# Mutations in a minibinder against a PfpI family protease

The target was a bacterial PfpI family intracellular protease.

Target sequence: MTLTAPRLYSEKPGHRFTLNADFAAVKAENYDALVIPGGRAPEYLRLNEEVIKLVQAFDAARKPIAAVCHGPQLLAAAGILQGRTCSAYPACAPEVRLSGGHYADIGIDQAHVDGNLVTAPAWPAHPQWLAKFAALLAE

Starting binder sequence: QEYVLRIRVTYPDPDDGIVTRELEFVVRGLDLPSAPDEERNFLVFMPPPDGDERDTLAFHGTLSPR

Structure prediction before any mutation:
């Protein structure tokens, strides 16, 4: 997978379109799992229809999806949380519930597994989150 | 057991053309009752090395026993 947003001092509009095209070129069938980070990236990614389709494809194939902190915002936007239990950054709990999910109120250093989903609230949970993700990959 | 998480990042560099870097993390101390005994491939969303979170892309990652 390759791309960059060319960072010229006078940025050209066409380069940003190139970034969006990379998500359309990626196929879930070529991967065993998906990892969704925290930070502000999920805020922007959830607006991209190709990203939404990709998340849905991983879930439909029942492949592991790991999401941490704000990453579950993308799961909610993809419409895959109905009836499922999901951890997330605490401020995202209403969004999880609005999407039909159950917010897992767990320790800041803990991760939660529900089927193919492994979710965690913040960076202190990275060790447990990664451990549970690795276990799902072994299945 | 130690595991290695690798993320392969490929992007155009203004000076060097298309470059590929590999980010490698050794994960120690995991209490894994089950873990893959061979390499697994995953897709990870992250910004490119010189981008911000709005420039987030999909990159190839691997998890393997050390």
């Amino acid at each position: 997978m390759t791309l960059t947003a060319p960072r010229l001092y006078s940025e050209k509009p066409g380069h940003r379109f190139t970034l969006n095209a990379d998500f359309a070129a990626v196929k879930a069938e070529n991967y065993d799992a998906l990892v969704i980070p925290g930070g502000r990236a999920p805020e922007y990614l959830r607006l991209n229809e190709e990203v939404i389709k990709l998340v849905q494809a991983f879930d439909a194939a029942r492949k592991p999806i790991a999401a941490v902190c704000h990453g579950p915002q993308l799961l909610a936007a993809a419409g895959i949380l109905q009836g499922r239990t999901c951890s997330a950054y605490p401020a995202c709990a209403p969004e999880v519930r609005l999407s039909g999910g159950h917010y897992a109120d767990i320790g800041i250093d803990q991760a939660h597994v529900d089927g193919n989903l492994v979710t965690a609230p913040a960076w202190p949970a990275h060790p447990q989150w990664l451990a549970k993700f690795a276990a799902l990959l072994a299945e | 057991q130690e595991y290695v998480l690798r993320i392969r990042v490929t992007y155009p560099d203004p000076d060097d053309g298309i470059v590929t870097r590999e980010l490698e993390f050794v994960v120690r101390g995991l209490d894994l009752p089950s873990a893959p005994d061979e390499e697994r491939n995953f897709l990870v969303f992250m910004p490119p090395p010189d981008g911000d979170e709005r420039d987030t892309l999909a990159f190839h990652g691997t998890l393997s026993p050390r």

All structures and effects on binding described here were computed, not measured.

## E53D and A58E

When E53D and A58E were introduced into the starting design, the predicted verdict for binding was severe impairment. Binder Glu53 had hydrogen-bonded to the backbone of target Arg40 and Ala41, while Ala58, on strand 4, had rested against target Phe23. The variant could not be placed reliably. A shorter aspartate may have fallen short, or a charge may have suited the phenyl ring poorly. The starting design remained the baseline.

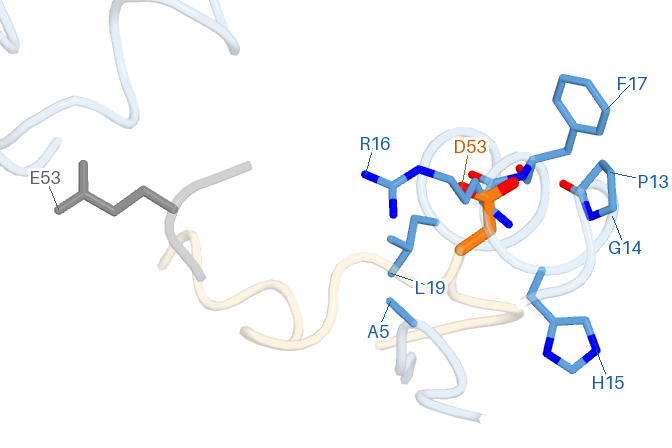
E53D laid onto the earlier pose, with the old side chain gray, the new one orange and target residues, including His15, Arg16 and Phe17, blue. Each close-up shows one of several predicted models, with close polar atoms joined by dashes; a bond that most other predictions lack is treated as absent in the text.

## D16E

With D16E, predicted binding to the target was comparable to the baseline's. Neither acid at this strand 2 position kept a lasting contact with the target. The pose shifted and binder Leu57 met target Ala21, without evident benefit, and the mutation was not kept.

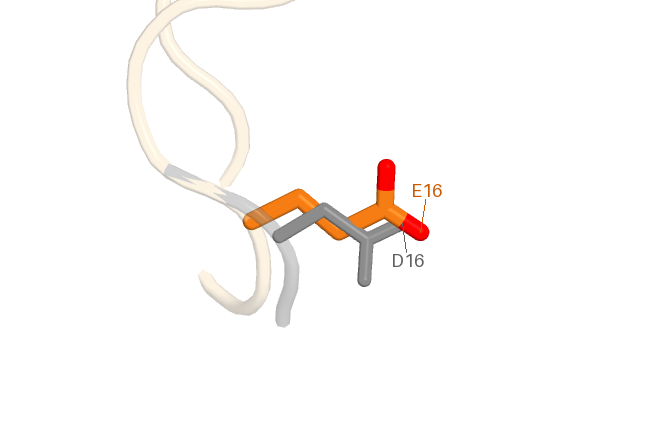
D16E, with the old binder laid onto the new pose and no target residue near enough to draw.

## R40L, D55Q and A58I

The R40L, D55Q and A58I variant was modelled as a greatly impaired binder. Binder Arg40, on strand 3, had hydrogen-bonded to the backbone of target Leu137, which a leucine side chain cannot do. Binder Asp55 and Ala58 had touched target Leu19 and Phe23, respectively. No dependable pose emerged, so the cause stayed unresolved, and all three mutations were dropped.

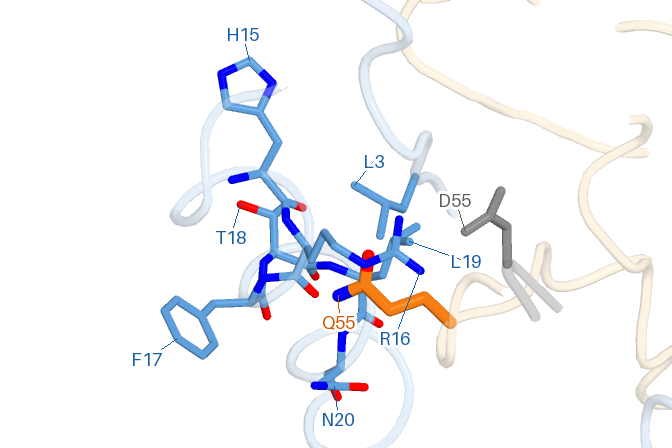
D55Q laid onto the earlier pose, near target His15, Phe17 and Leu19.

## A58P

When A58P was introduced, the computed verdict was improvement. Alanine had touched only target Phe23, whereas proline also reached Asp22 and Val26. Its compact ring probably covered this patch more fully and may have stiffened the backbone. As the pose shifted, binder Asn41 gained hydrogen bonds to the backbone of target Asn30 and Asp32, although contacts with target Pro37 and Leu137 were lost elsewhere. A58P entered the baseline.

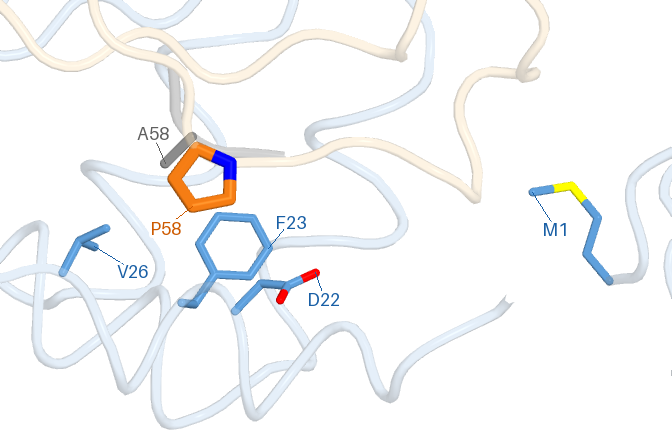
A58P beside target Asp22, Phe23 and Val26.

## V27L and N41P

With V27L and N41P, binding was expected to be better. On strand 2, Leu27 lay against target Leu130, as valine had. On strand 3, Pro41 gave up asparagine's side-chain hydrogen bonds but nestled against target Tyr31 and Asp32, keeping the backbone pairing with the latter. Binder Arg40 also gained a salt bridge to target Asp32. The step could not apportion credit between the mutations, and both were carried forward.

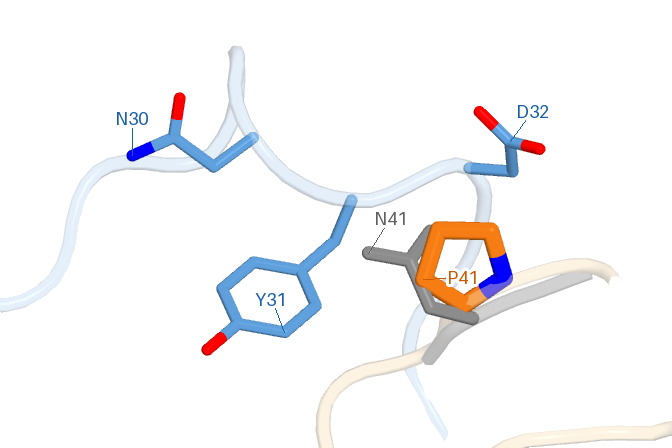
N41P beside target Asn30, Tyr31 and Asp32.

## L43I

The L43I variant was predicted to be an equivalent binder. On strand 3, isoleucine touched the same target residues as leucine (Val26, Tyr31, Leu34 and Phe58) and preserved the backbone hydrogen bonds to target Ala33 and Val35. This hydrophobic patch apparently accepted either branching pattern at the same volume. The baseline retained leucine.

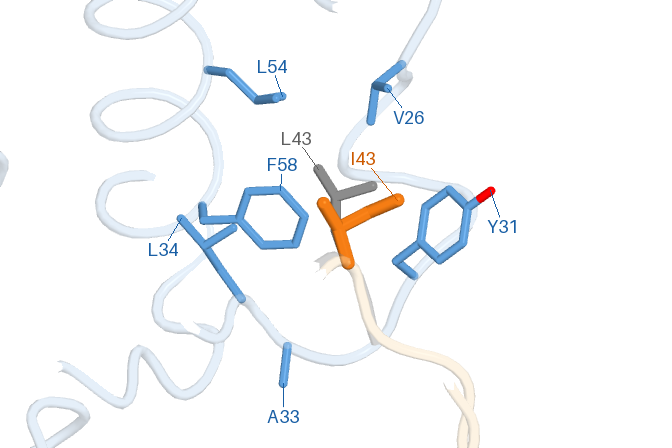
L43I among target Val26, Tyr31, Leu34 and Phe58.

## L57A

On introducing L57A, the predicted verdict was essentially no change. Binder Leu57, on strand 4, had leaned on target Leu19 and Asp22, while alanine only grazed target Phe23. Trimming a side chain tests what its contacts are worth, and these seemed worth little. Leucine stayed.

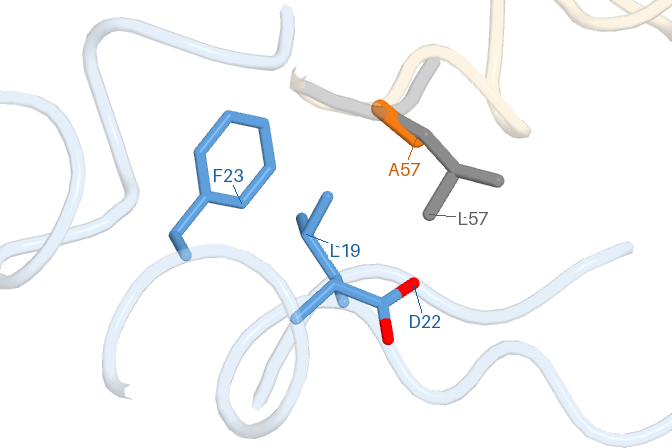
L57A near target Leu19, Asp22 and Phe23.

## S34L

With S34L, modelled binding was better. Serine in this binder loop had only brushed target Ala135 and Ala138, but leucine settled against Ala138. In the shifted pose, binder Leu32 moved from target Ala131 to Ala135 and Ala138, and binder Leu5 reached target Leu130. Nonpolar cover for this alanine-rich helix plausibly outweighed the losses, which included the salt bridge to target Asp32. S34L joined the baseline.

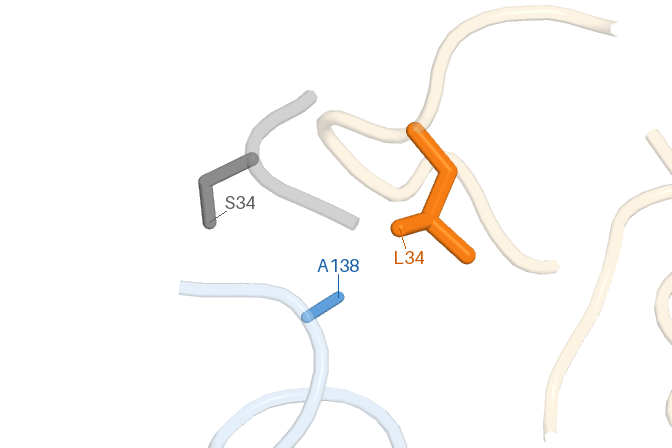
S34L beside target Ala138, with the old binder laid onto the new pose.

## L43Y, R54L and T56W

The L43Y, R54L and T56W variant was computed to be a much weaker binder. Binder Tyr43 kept the backbone pairing but exchanged contact with target Phe58 for Leu54. In the binder's loop, Arg54 had rested on target Tyr44, and Thr56 on target Ala41 and Leu45; neither replacement held a steady contact. Binder Glu53 also lost its hydrogen bond to target Arg40. Crowding by tyrosine, a dislodged loop or both could have been responsible. None was kept.

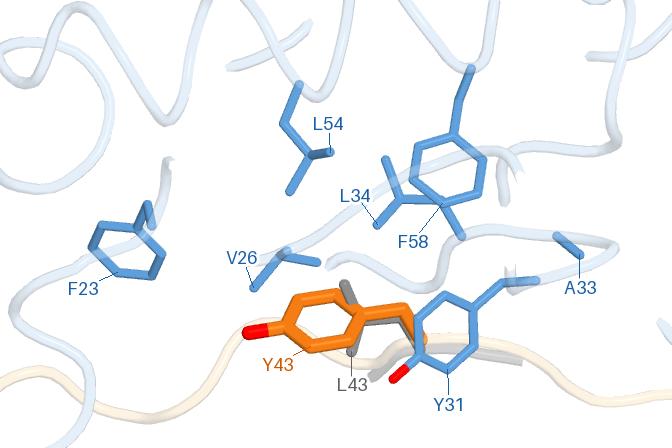
L43Y among target Val26, Tyr31, Leu34, Leu54 and Phe58.

## L27T, F42L and F45V

When L27T, F42L and F45V were introduced, the predicted verdict was a large impairment. Binder Phe45, on strand 3, had filled a pocket lined by target Phe23, Leu34, Ile36, Pro37, Leu45, Val51, Leu54 and Leu74. Valine kept the backbone pairing but reached only Phe23. Binder Leu42 lost phenylalanine's contacts with target Ala33 and Leu137, and position 27 moved from grazing target Leu130 and Ala134 to touching Pro127. The underfilled pocket was a likely cause, though not an isolated one. The baseline stood.

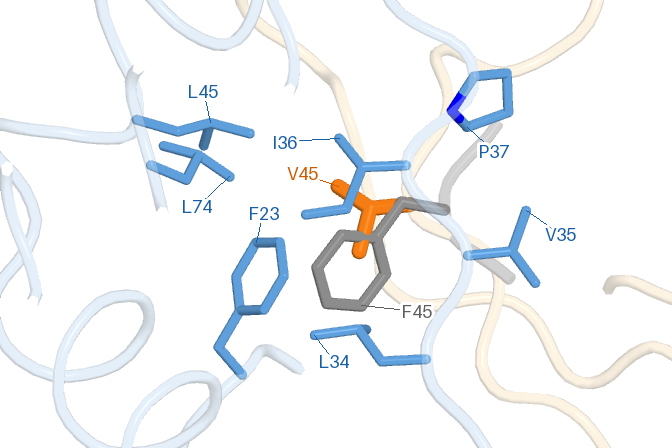
F45V among target Phe23, Leu34, Ile36, Leu45 and Leu74.

## D16E on the updated baseline

With D16E made again, binding was predicted to be comparable. Neither aspartate nor glutamate engaged the target, so lengthening the side chain while keeping its charge presumably left the interface undisturbed. Aspartate was retained.

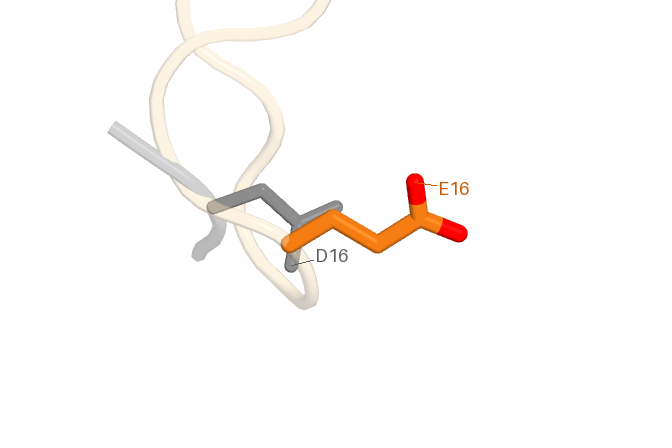
D16E, with no target residue close enough to be shown.

## L30F and F42I

The L30F and F42I variant was modelled as a far poorer binder. On strand 2, Phe30 kept leucine's contact with target Ala131 and added Ala134, while on strand 3, Ile42 lost phenylalanine's contact with target Val35. The pose shifted, separating binder Leu5 from target Leu130 and binder Leu34 from target Ala138. Extra bulk against the helix or loss of the ring at position 42 may have spoiled the fit, even though both replacements were hydrophobic. Both were discarded.

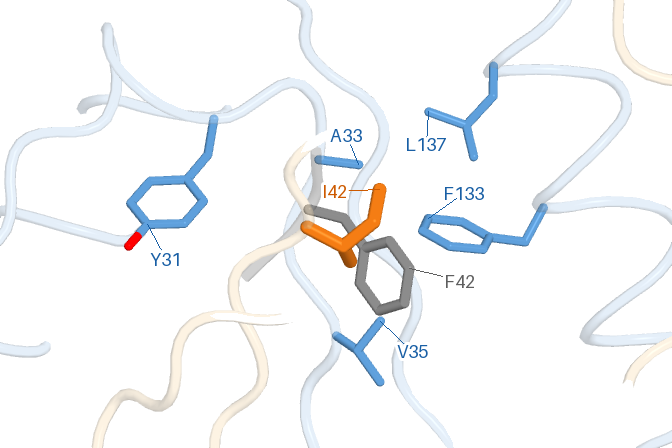
F42I near target Ala33, Val35, Phe133 and Leu137.

## L5I, V9M and D50N

On introducing L5I, V9M and D50N, the computed verdict was improvement. On strand 1, Ile5 only skimmed target Leu130, where leucine had packed. Binder positions 9, on that strand, and 50, in a loop, made no lasting target contact before or after. Binder His60 gained a hydrogen bond to target Tyr31, while binder Glu53 lost one to target Ala41. These contacts did not clearly explain the gain. All three mutations entered the baseline.

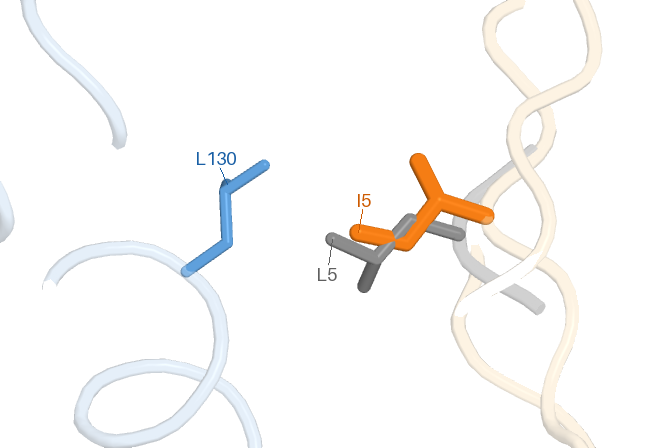
L5I beside target Leu130.

## D55E

With D55E, binding was expected to be comparable. Binder Asp55 had lightly touched target Tyr9, Ser10 and His15 from its loop, and glutamate made no persistent contact, suggesting that this fringe contributed little. The hydrogen bond from binder His60 to target Tyr31 also disappeared. The baseline was unchanged.

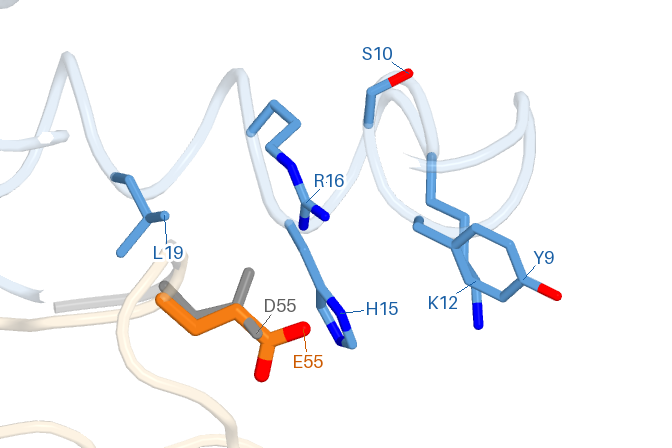
D55E near target Tyr9, Ser10 and His15.

## P41N and H60E

The P41N and H60E variant was predicted to be an equivalent binder. In a shifted pose, binder Asn41 recovered its hydrogen bonds to the backbone of target Asn30 and Asp32. On strand 4, Glu60 still lay against target Tyr31 but lacked histidine's hydrogen bond. The mutations could have been individually neutral or could have offset each other, and neither was adopted.

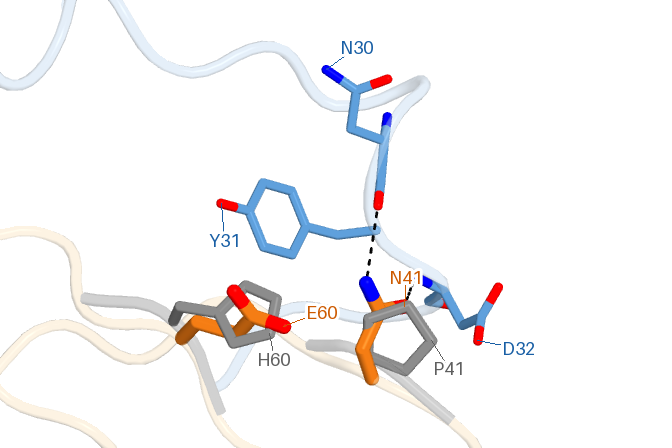
P41N and H60E near target Asn30, Tyr31 and Asp32.

## D55R

When D55R was introduced, the modelled verdict was no appreciable change. Arginine traded aspartate's glancing contacts for an equally faint one with target Leu19, and binder His60 again lost its hydrogen bond. Tolerance of a charge reversal argued against an important electrostatic role for this loop position. Aspartate stayed.

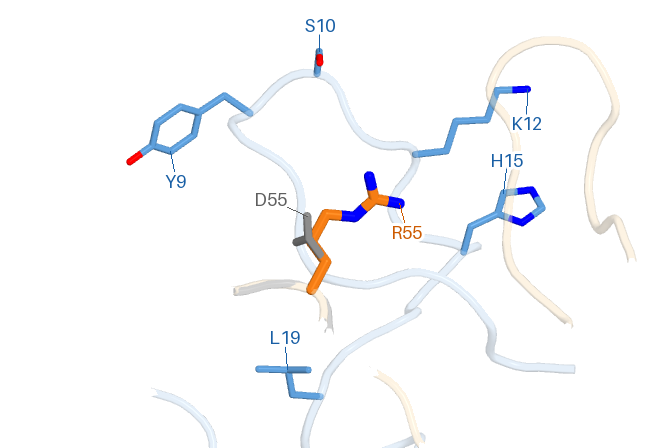
D55R near target Tyr9, His15 and Leu19.

## P41N

With P41N alone, predicted binding was comparable. Asparagine again added hydrogen bonds to target Asn30 and Asp32. The pose shifted, with binder Phe25 reaching target Leu3 and binder Phe42 leaving target Leu137. Proline was kept but appeared dispensable here. That hinted at a role for V27L in the earlier paired gain, although the baseline had changed since then.

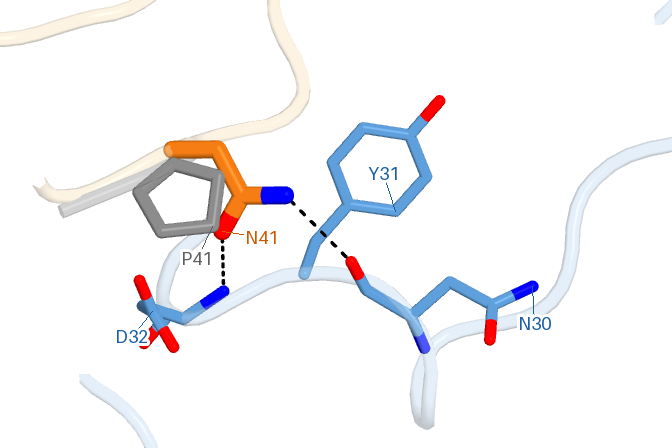
P41N beside target Asn30, Tyr31 and Asp32.

## H60L

The H60L variant was computed to be an equivalent binder. Leucine preserved histidine's packing against target Tyr31 without the hydrogen bond. Together with the other neutral variants that lacked this bond, it suggested that the bond added little, perhaps because water could satisfy the same groups. Histidine was retained.

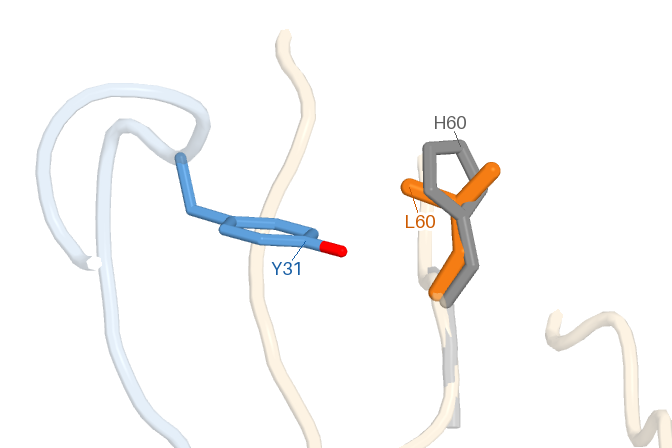
H60L beside target Tyr31.

## The resulting design and what the target favored

The best design carried L5I, V9M, V27L, S34L, N41P, D50N and A58P. It was predicted to bind far better than the start, with a confidently modelled interface.

Final binder sequence: QEYVIRIRMTYPDPDDGIVTRELEFVLRGLDLPLAPDEERPFLVFMPPPNGDERDTLPFHGTLSPR

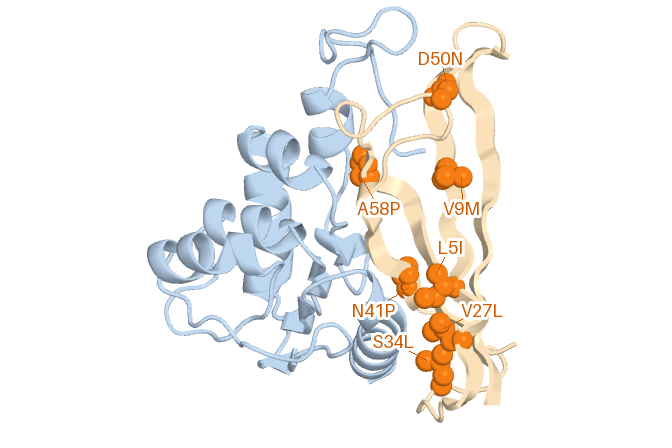
The final complex, with the target pale blue, the binder pale orange and side chains that differ from the start as orange spheres.

The predictions favored a binder whose strand 3 paired its backbone with target Asp32, Ala33 and Val35 and carried well-fitted hydrophobic side chains. Binder Phe45 filled the pocket around target Phe23, Ile36 and Leu74, binder Phe42 bridged target Val35 and Phe133, and either leucine or isoleucine served at position 43.

Beside that strand, single mutations supported proline at binder position 58, against target Phe23 and Val26, and leucine at position 34, against target Ala138. The favored designs also retained binder Leu30 and Arg40 along the target's last helix, and binder Glu53, Arg54 and Thr56 against the target stretch from Gly39 to Leu45. Binder positions 16, 41, 55, 57 and 60 tolerated the single mutations tried.

The predictions disfavored variants that removed the rings at binder positions 42 or 45, put aromatics at 30 or 43, replaced Arg40, altered loop positions 53, 54 or 56, or put glutamate or isoleucine at 58. Each of those mutations came in a combination, so each was a risk to avoid, with its individual cost unknown.